# Fitting a helical minibinder to a PadR regulator

The starting design is a minibinder of 82 residues that lays its first helix across a bacterial PadR family transcriptional regulator, with further contacts from its second helix. All structures and binding outcomes here are a model's predictions, and none has been measured in an experiment.

Target sequence: MSPRRMEDVPEPGPLRSGEFLVLASLQRAPLHGYGISQAVRDRTSGRVRLRPGNLYRVLDRLLERGLIELADRKPARDRDDQRRTYYRLTPQGRRTLAMEAELLADVALEVISLSPAKA

Starting binder sequence: DENPRIKRWLFEDMELFLDVSSKYAERFLEGEDTASIEAKLDAAEALQSEFVRIAVSPDRDMERLRELYDQAKALLEAAREE

A model of the two together, with the target as the first chain:
Amino acid sequence: MSPRRMEDVPEPGPLRSGEFLVLASLQRAPLHGYGISQAVRDRTSGRVRLRPGNLYRVLDRLLERGLIELADRKPARDRDDQRRTYYRLTPQGRRTLAMEAELLADVALEVISLSPAKA
Amino acid sequence: DENPRIKRWLFEDMELFLDVSSKYAERFLEGEDTASIEAKLDAAEALQSEFVRIAVSPDRDMERLRELYDQAKALLEAAREE
Repeated sequence: MSPRRMEDVPEPGPLRSGEFLVLASLQRAPLHGYGISQAVRDRTSGRVRLRPGNLYRVLDRLLERGLIELADRKPARDRDDQRRTYYRLTPQGRRTLAMEAELLADVALEVISLSPAKA
Repeated sequence: DENPRIKRWLFEDMELFLDVSSKYAERFLEGEDTASIEAKLDAAEALQSEFVRIAVSPDRDMERLRELYDQAKALLEAAREE
């Protein structure tokens, strides 16, 4: 099963492919922007690479929709200078990710059951 | 008949995973030591990956799938109590 190809051109729908992948990259842990880009590339075996401008546009849309939020990590010491802006899933974002994953799994199982191309 | 059970196990583990990772995220952002929770999340992810691989294979073994589901659930429940 291949996801739809990700390009700079936006696609219509409730979640675009890039949006799903960004939410999925955050399901384990908060990540900063570089970490999200790495996770999307790793999870898709390099097939999807979100260029920085496209990545931040996706993040802005997810922030506006309330599916992710910004968070700062509290330093272990009071003068830790490695503060980073992290993104994390909101409760709505976790629900949306779970619902979309369920839909995609249902479709994937149906495709596989209809003589899947597993070669 | 088997697909509904497989989906139930998969989605129950996913929901539990999301609950645990939310707790981990809060501790991580507070600067706390999260190595133990992270190890359990990593182990649960590995079990879930094997679950999916077996679930889509022609020779799926429902007893093995249940064992993987139970093991991932136990890890995630232990992490949630940390």

Early in the first helix, binder K7 forms a salt bridge with target D106, while binder F11 and M14 rest on the target helix bearing A98, E102 and A105. Midway, binder F17, L18, S21 and S22 face target Q27, R28 and R94. At the far end, binder F28 and L29 settle around target P30 and R73. From the second helix, binder D42 and E45 pair with target R28.

Each mutant is made from, and compared with, the best design so far, called the template.

## The face toward target R94 and R73

What happens when the binder takes S22->A and E30->A together? The pair is computed to be favorable and goes into the template. Binder S22 hydrogen bonds to target R94, and alanine gives up that bond while staying against the arginine. Binder E30 forms a salt bridge with target K74, which A30 only grazes. Binder L29 also gains contact with target Y86. Both polar interactions appear dispensable, and alanine's preference for helices may contribute, but neither mutation can be credited alone.

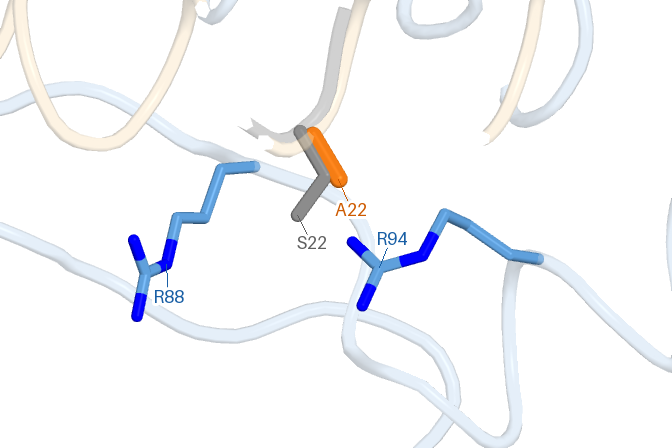
Binder S22->A near target R88 and R94, with the old side chain gray, the new one orange and target residues blue. Each close-up shows one of several predicted models, with close polar atoms joined by dashes; some don't hold up in repeat predictions, and the text doesn't count them.

How do L18->Q and F28->Y fare on this template? They are expected to reduce affinity sharply. Binder L18 lies against target Q27, and glutamine adds hydrogen bonds to target Q27 and R94. Binder F28 contacts target P30, R73 and Y86, with a backbone hydrogen bond to R73, whereas tyrosine keeps only P30. The new bonds may not repay the cost of burying an amide or loosening the aromatic ring's fit.

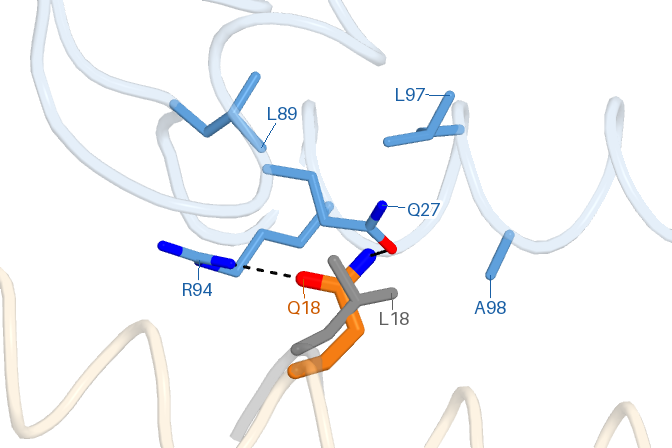
Binder L18->Q among target Q27, R94 and L97.

## Target E102, R28 and R94

What about F11->L with V56->T? This mutant is expected to hurt. Binder F11 spans target E102 and A105, while leucine reaches only E102. Binder position 56 touches target I112 as either valine or threonine, although a hydroxyl may suit that nonpolar neighbor less well. Binder K7 gains a salt bridge with target E102, which is apparently not enough to compensate.

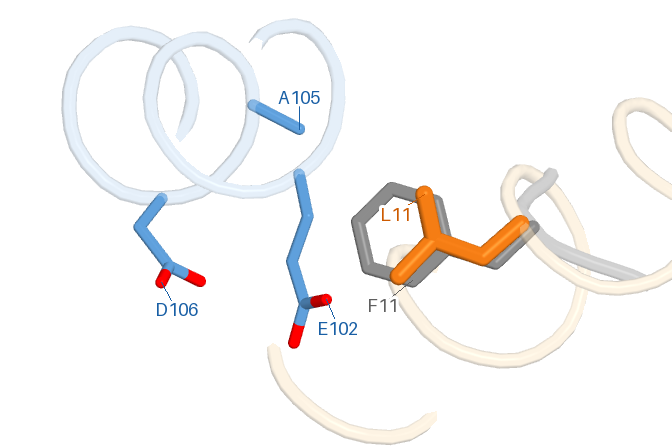
Binder F11->L beside target E102, A105 and D106.

What does E45->S do by itself? It is computed to be about neutral, and the template keeps glutamate. Binder E45 forms a salt bridge with target R28, while serine has no lasting contact with the target. This bridge seems to add little, perhaps because binder D42 already offers the same arginine a negative charge.

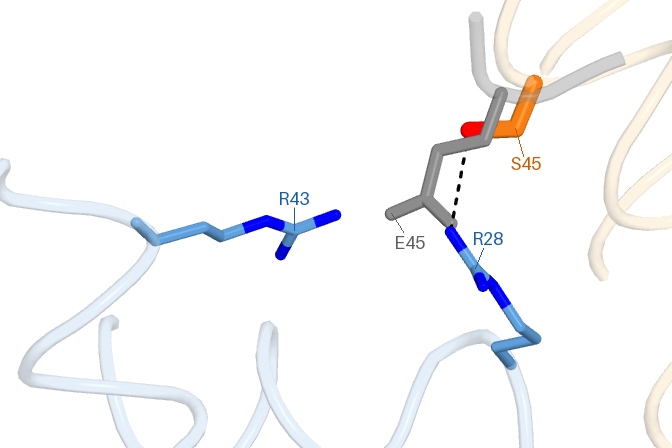
Binder E45->S with target R28 and R43.

How does the interface respond to A22->L? The mutation is computed to be strongly unfavorable. Binder A22 sits against target R94, but with leucine the model cannot place the binder reliably, so there are no new contacts to interpret. Since this is the only mutation, a reasonable inference is that the site lacks room for a large branched side chain.

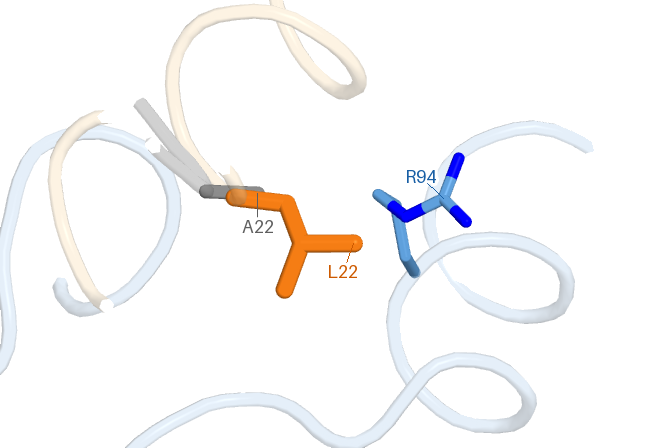
Binder A22->L next to target R94.

## Along the first helix and its flanks

What comes of combining K7->H, M14->L and L29->K? Together they are expected to hurt badly, and the binding arrangement becomes uncertain. In the template, binder K7 pairs with target D106, binder M14 covers target A98 and A101, and binder L29 nestles among target P30, A71, R73, Y86 and R88. Histidine is mostly uncharged and could weaken the salt bridge, while lysine would bring positive charge near arginines. The individual effects cannot be separated.

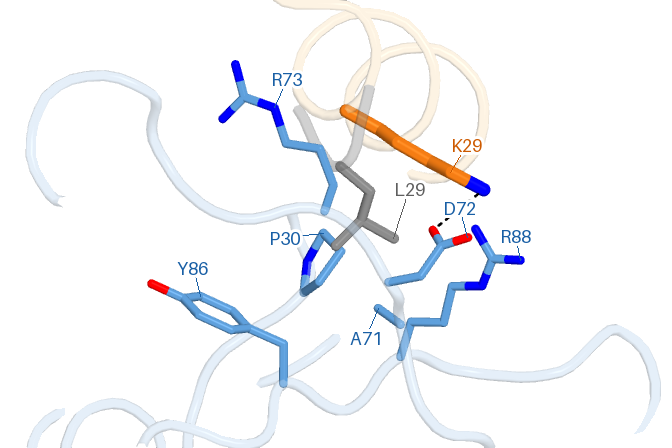
Binder L29->K amid target P30, A71, R73, Y86 and R88.

Where do F17->P and E38->W take the design? Affinity is expected to be greatly reduced, and no dependable complex emerges. Binder F17 lies over target Q27 and R28 in the template, whereas binder E38 just brushes R28. Proline is the likelier cause, since it removes the ring and cannot donate the backbone hydrogen bond a helix needs, though the bulky tryptophan may also matter.

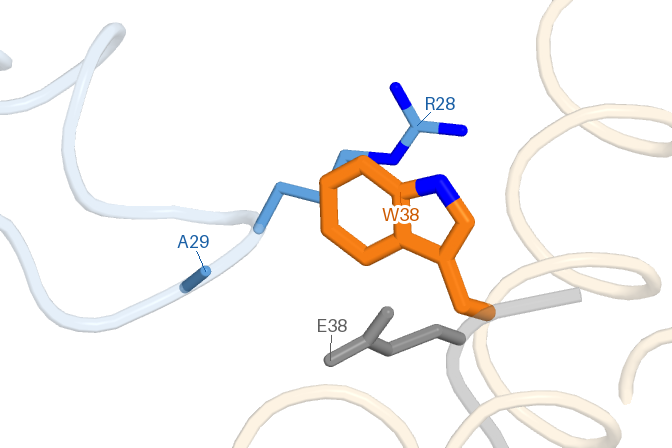
Binder E38->W near target R28 and A29.

What if two side chains are shortened by E15->D and A30->G? The result is computed to be highly unfavorable. Binder E15 sits near the like charge of target E102, and aspartate leaves that contact and skims target A98. Binder position 30 trades a faint contact with target K74 for faint ones with R73 and R79. Meanwhile, binder F28 loses its packing and backbone hydrogen bond with target R73. Both new residues are poorer helix formers, which may outweigh any relief from repulsion.

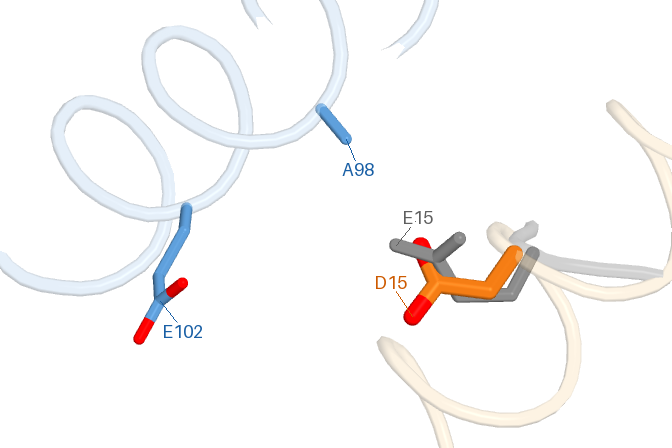
Binder E15->D beside target A98 and E102.

How does a mutant carrying A22->G, Y24->I and G31->E compare? It is expected to hurt a great deal. Glycine retains little of alanine's contact with target R94, and isoleucine little of tyrosine's with target A29. Binder E31, in a loop, does reach target R73 and P75, where glycine only grazes K74 and A76. However, binder F11 loses target A105, and binder E26 loses its salt bridge with target R88. Added loop contact seems a poor exchange for a looser helix.

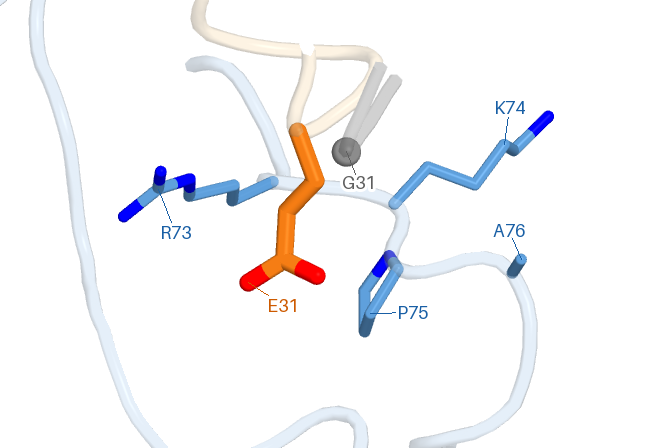
Binder G31->E along target R73, K74, P75 and A76.

And L18->A with Y24->D and A30->V? This combination is expected to reduce affinity severely, leaving the binder's position unresolved. In the template, binder L18 meets target Q27, binder Y24 meets target A29, and binder A30 hardly reaches target K74. Removing the leucine and the aromatic ring plausibly strips away useful packing surface, and valine favors helices less than alanine does.

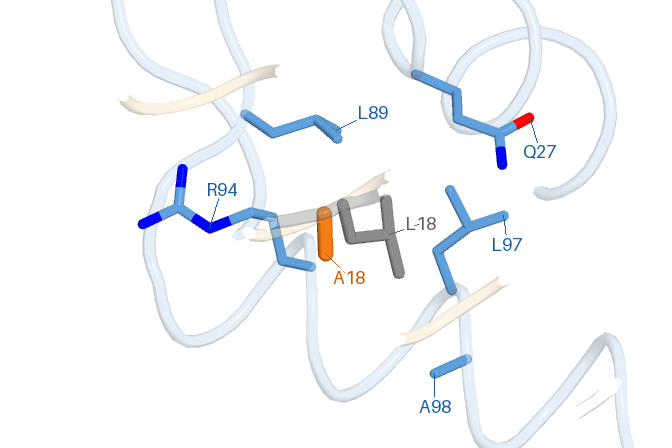
Binder L18->A near target Q27, R94 and L97, with the mutant overlaid on the template's pose.

## The target helix around A98

What does F11->M do alone? It is expected to enhance affinity, and this mutant becomes the template. Methionine keeps phenylalanine's contact with target E102 but drops target A105. Binder K7 gains a salt bridge with E102, binder M14 reaches target L97, and binder E15 no longer lies close to E102's negative charge. The earlier leucine mutant shares the changes at K7 and E15, so these do not guarantee a gain. Methionine's flexible, unbranched chain may simply fit this surface better.

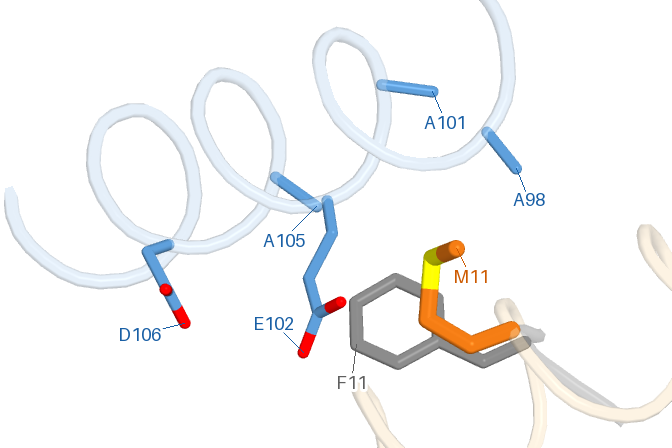
Binder F11->M facing target A98, A101, E102 and A105.

What if the two residues trade places, through M11->F and M14->F? The swap is computed to be unfavorable. Binder F11 adds target A101 and A105 to methionine's contact with E102, while binder F14 keeps target L97 and A98 but loses A101. Binder N3 and I6 also let go of target L109. Rings on adjacent turns may shift the start of the helix away from the target.

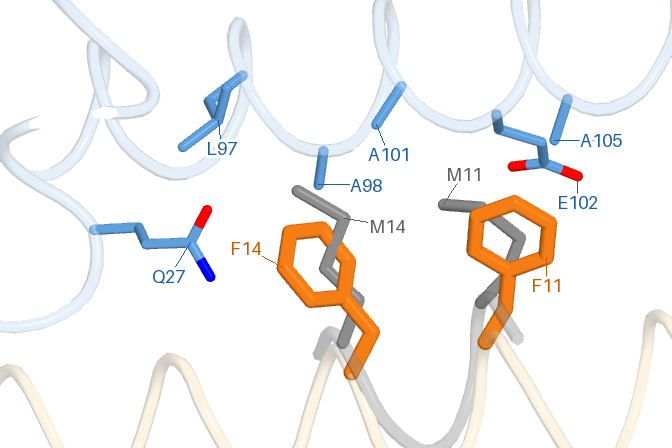
Binder M11->F and M14->F opposite target L97, A98, A101, E102 and A105.

What follows from D1->S, M14->L and E38->S? The three are expected to help, and all are carried into the template. Binder position 1 stays clear of the target either way. Binder L14 touches only target A98, where methionine also reaches L97 and A101. Binder S38 replaces glutamate's glancing contact with hydrogen bonds to target R28, including a backbone bond, and binder L41 now leans on that arginine. A closer fit around R28 could explain the gain, although no mutation is isolated here. The result also suggests that M14->L is not the main problem in the earlier mutant containing it.

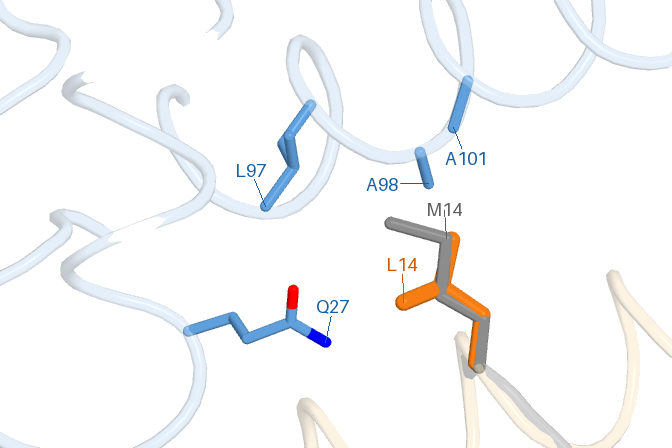
Binder M14->L among target Q27, L97, A98 and A101.

How does the new template take L18->Y? This mutation is expected to reduce affinity. Binder L18 now lies against target Q27 and R94. Tyrosine keeps both, hydrogen bonds to Q27 and extends to target L97 and A98, but binder M11 loses A98 and binder A22 loses R94. The larger ring may make its own contacts by propping its neighbors away.

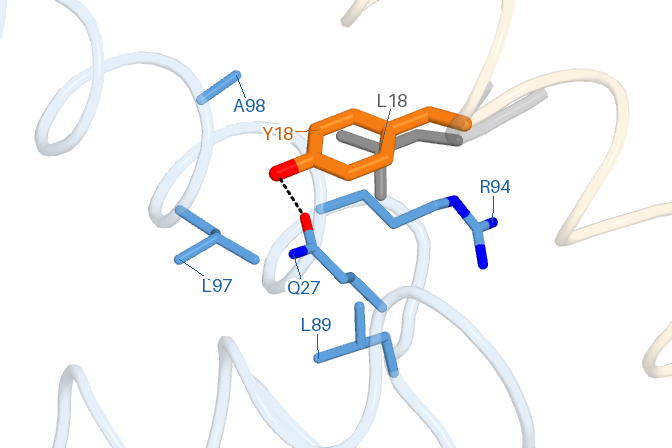
Binder L18->Y surrounded by target Q27, R94, L97 and A98.

## The target's R28 loop and the interface edges

What is the effect of Y24->E with R60->L? The mutant is computed to be very unfavorable. Binder position 24 exchanges packing against target A29 for a salt bridge with target R28. Binder E45 also pairs with that arginine, while binder S38 loses a hydrogen bond to it. Binder R60's light contacts with target L109, I112 and S113 vanish with leucine. More acid around R28 apparently cannot replace what is lost.

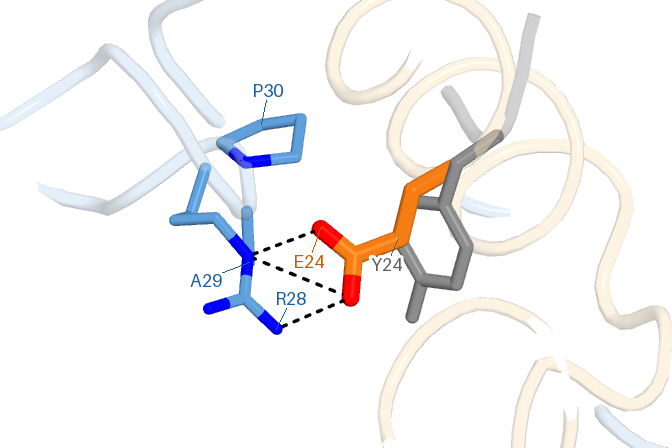
Binder Y24->E beside target R28, A29 and P30.

How do N3->R, E26->Q and F28->H work out? They are expected to hurt greatly, and the model finds no trustworthy placement. In the template, binder N3 hydrogen bonds to target S113 and the backbone of L109, binder E26 pairs with target R88, and binder F28 fits against target P30, R73 and Y86. A longer side chain, a lost charge and a more polar ring could each disturb their respective sites.

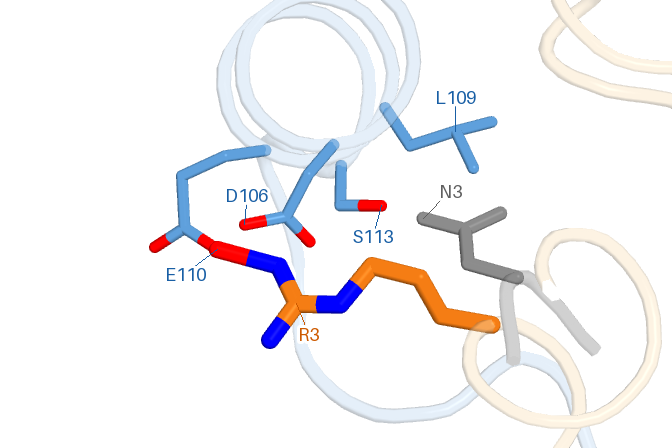
Binder N3->R near target D106, L109, E110 and S113.

What happens when S21->E, A25->L and D42->E lengthen three side chains? This set is computed to be strongly unfavorable, with the bound geometry left in doubt. In the template, binder S21 hydrogen bonds to the backbone of target Q27, binder A25 rests on target P30, and binder D42 pairs with target R28. The small residues probably let the helix approach the loop closely, so larger ones could crowd it.

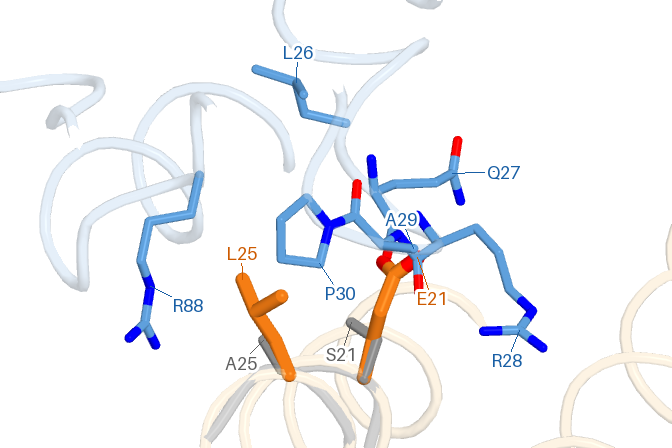
Binder S21->E and A25->L by target Q27, R28 and P30, with the mutant overlaid on the template's pose.

## The whole interface

The best design carries D1->S, F11->M, M14->L, S22->A, E30->A and E38->S, which together are expected to enhance affinity greatly over the start.

Final binder sequence: SENPRIKRWLMEDLELFLDVSAKYAERFLAGEDTASISAKLDAAEALQSEFVRIAVSPDRDMERLRELYDQAKALLEAAREE

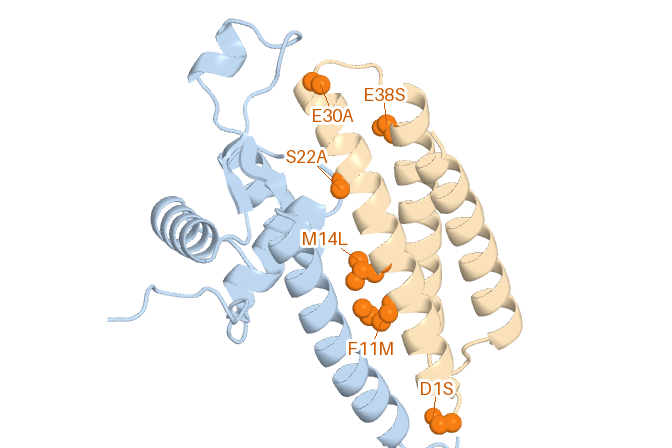
The final complex, with the target pale blue, the binder pale orange and side chains that differ from the start as orange spheres.

The predictions favor a well-formed first helix whose side chains are sized to the target's surface. Single mutations give the clearest guidance: methionine over phenylalanine at binder position 11, leucine over tyrosine at 18, and alanine over leucine at 22. Combined mutations suggest, less firmly, keeping binder F17, Y24 and F28 aromatic, L14 and L29 nonpolar, and S21 and A25 small.

Around that core, the favored design offers binder N3 to target S113, binder K7 to target E102 and D106, binder E26 to target R88, and binder S38 and D42 to target R28. Salt bridges from binder positions 30 and 45 appear optional. The predictions argue against proline or glycine within the first helix, extra bulk where it runs closest to the target, and new hydrogen bonds or salt bridges that come at the expense of packing.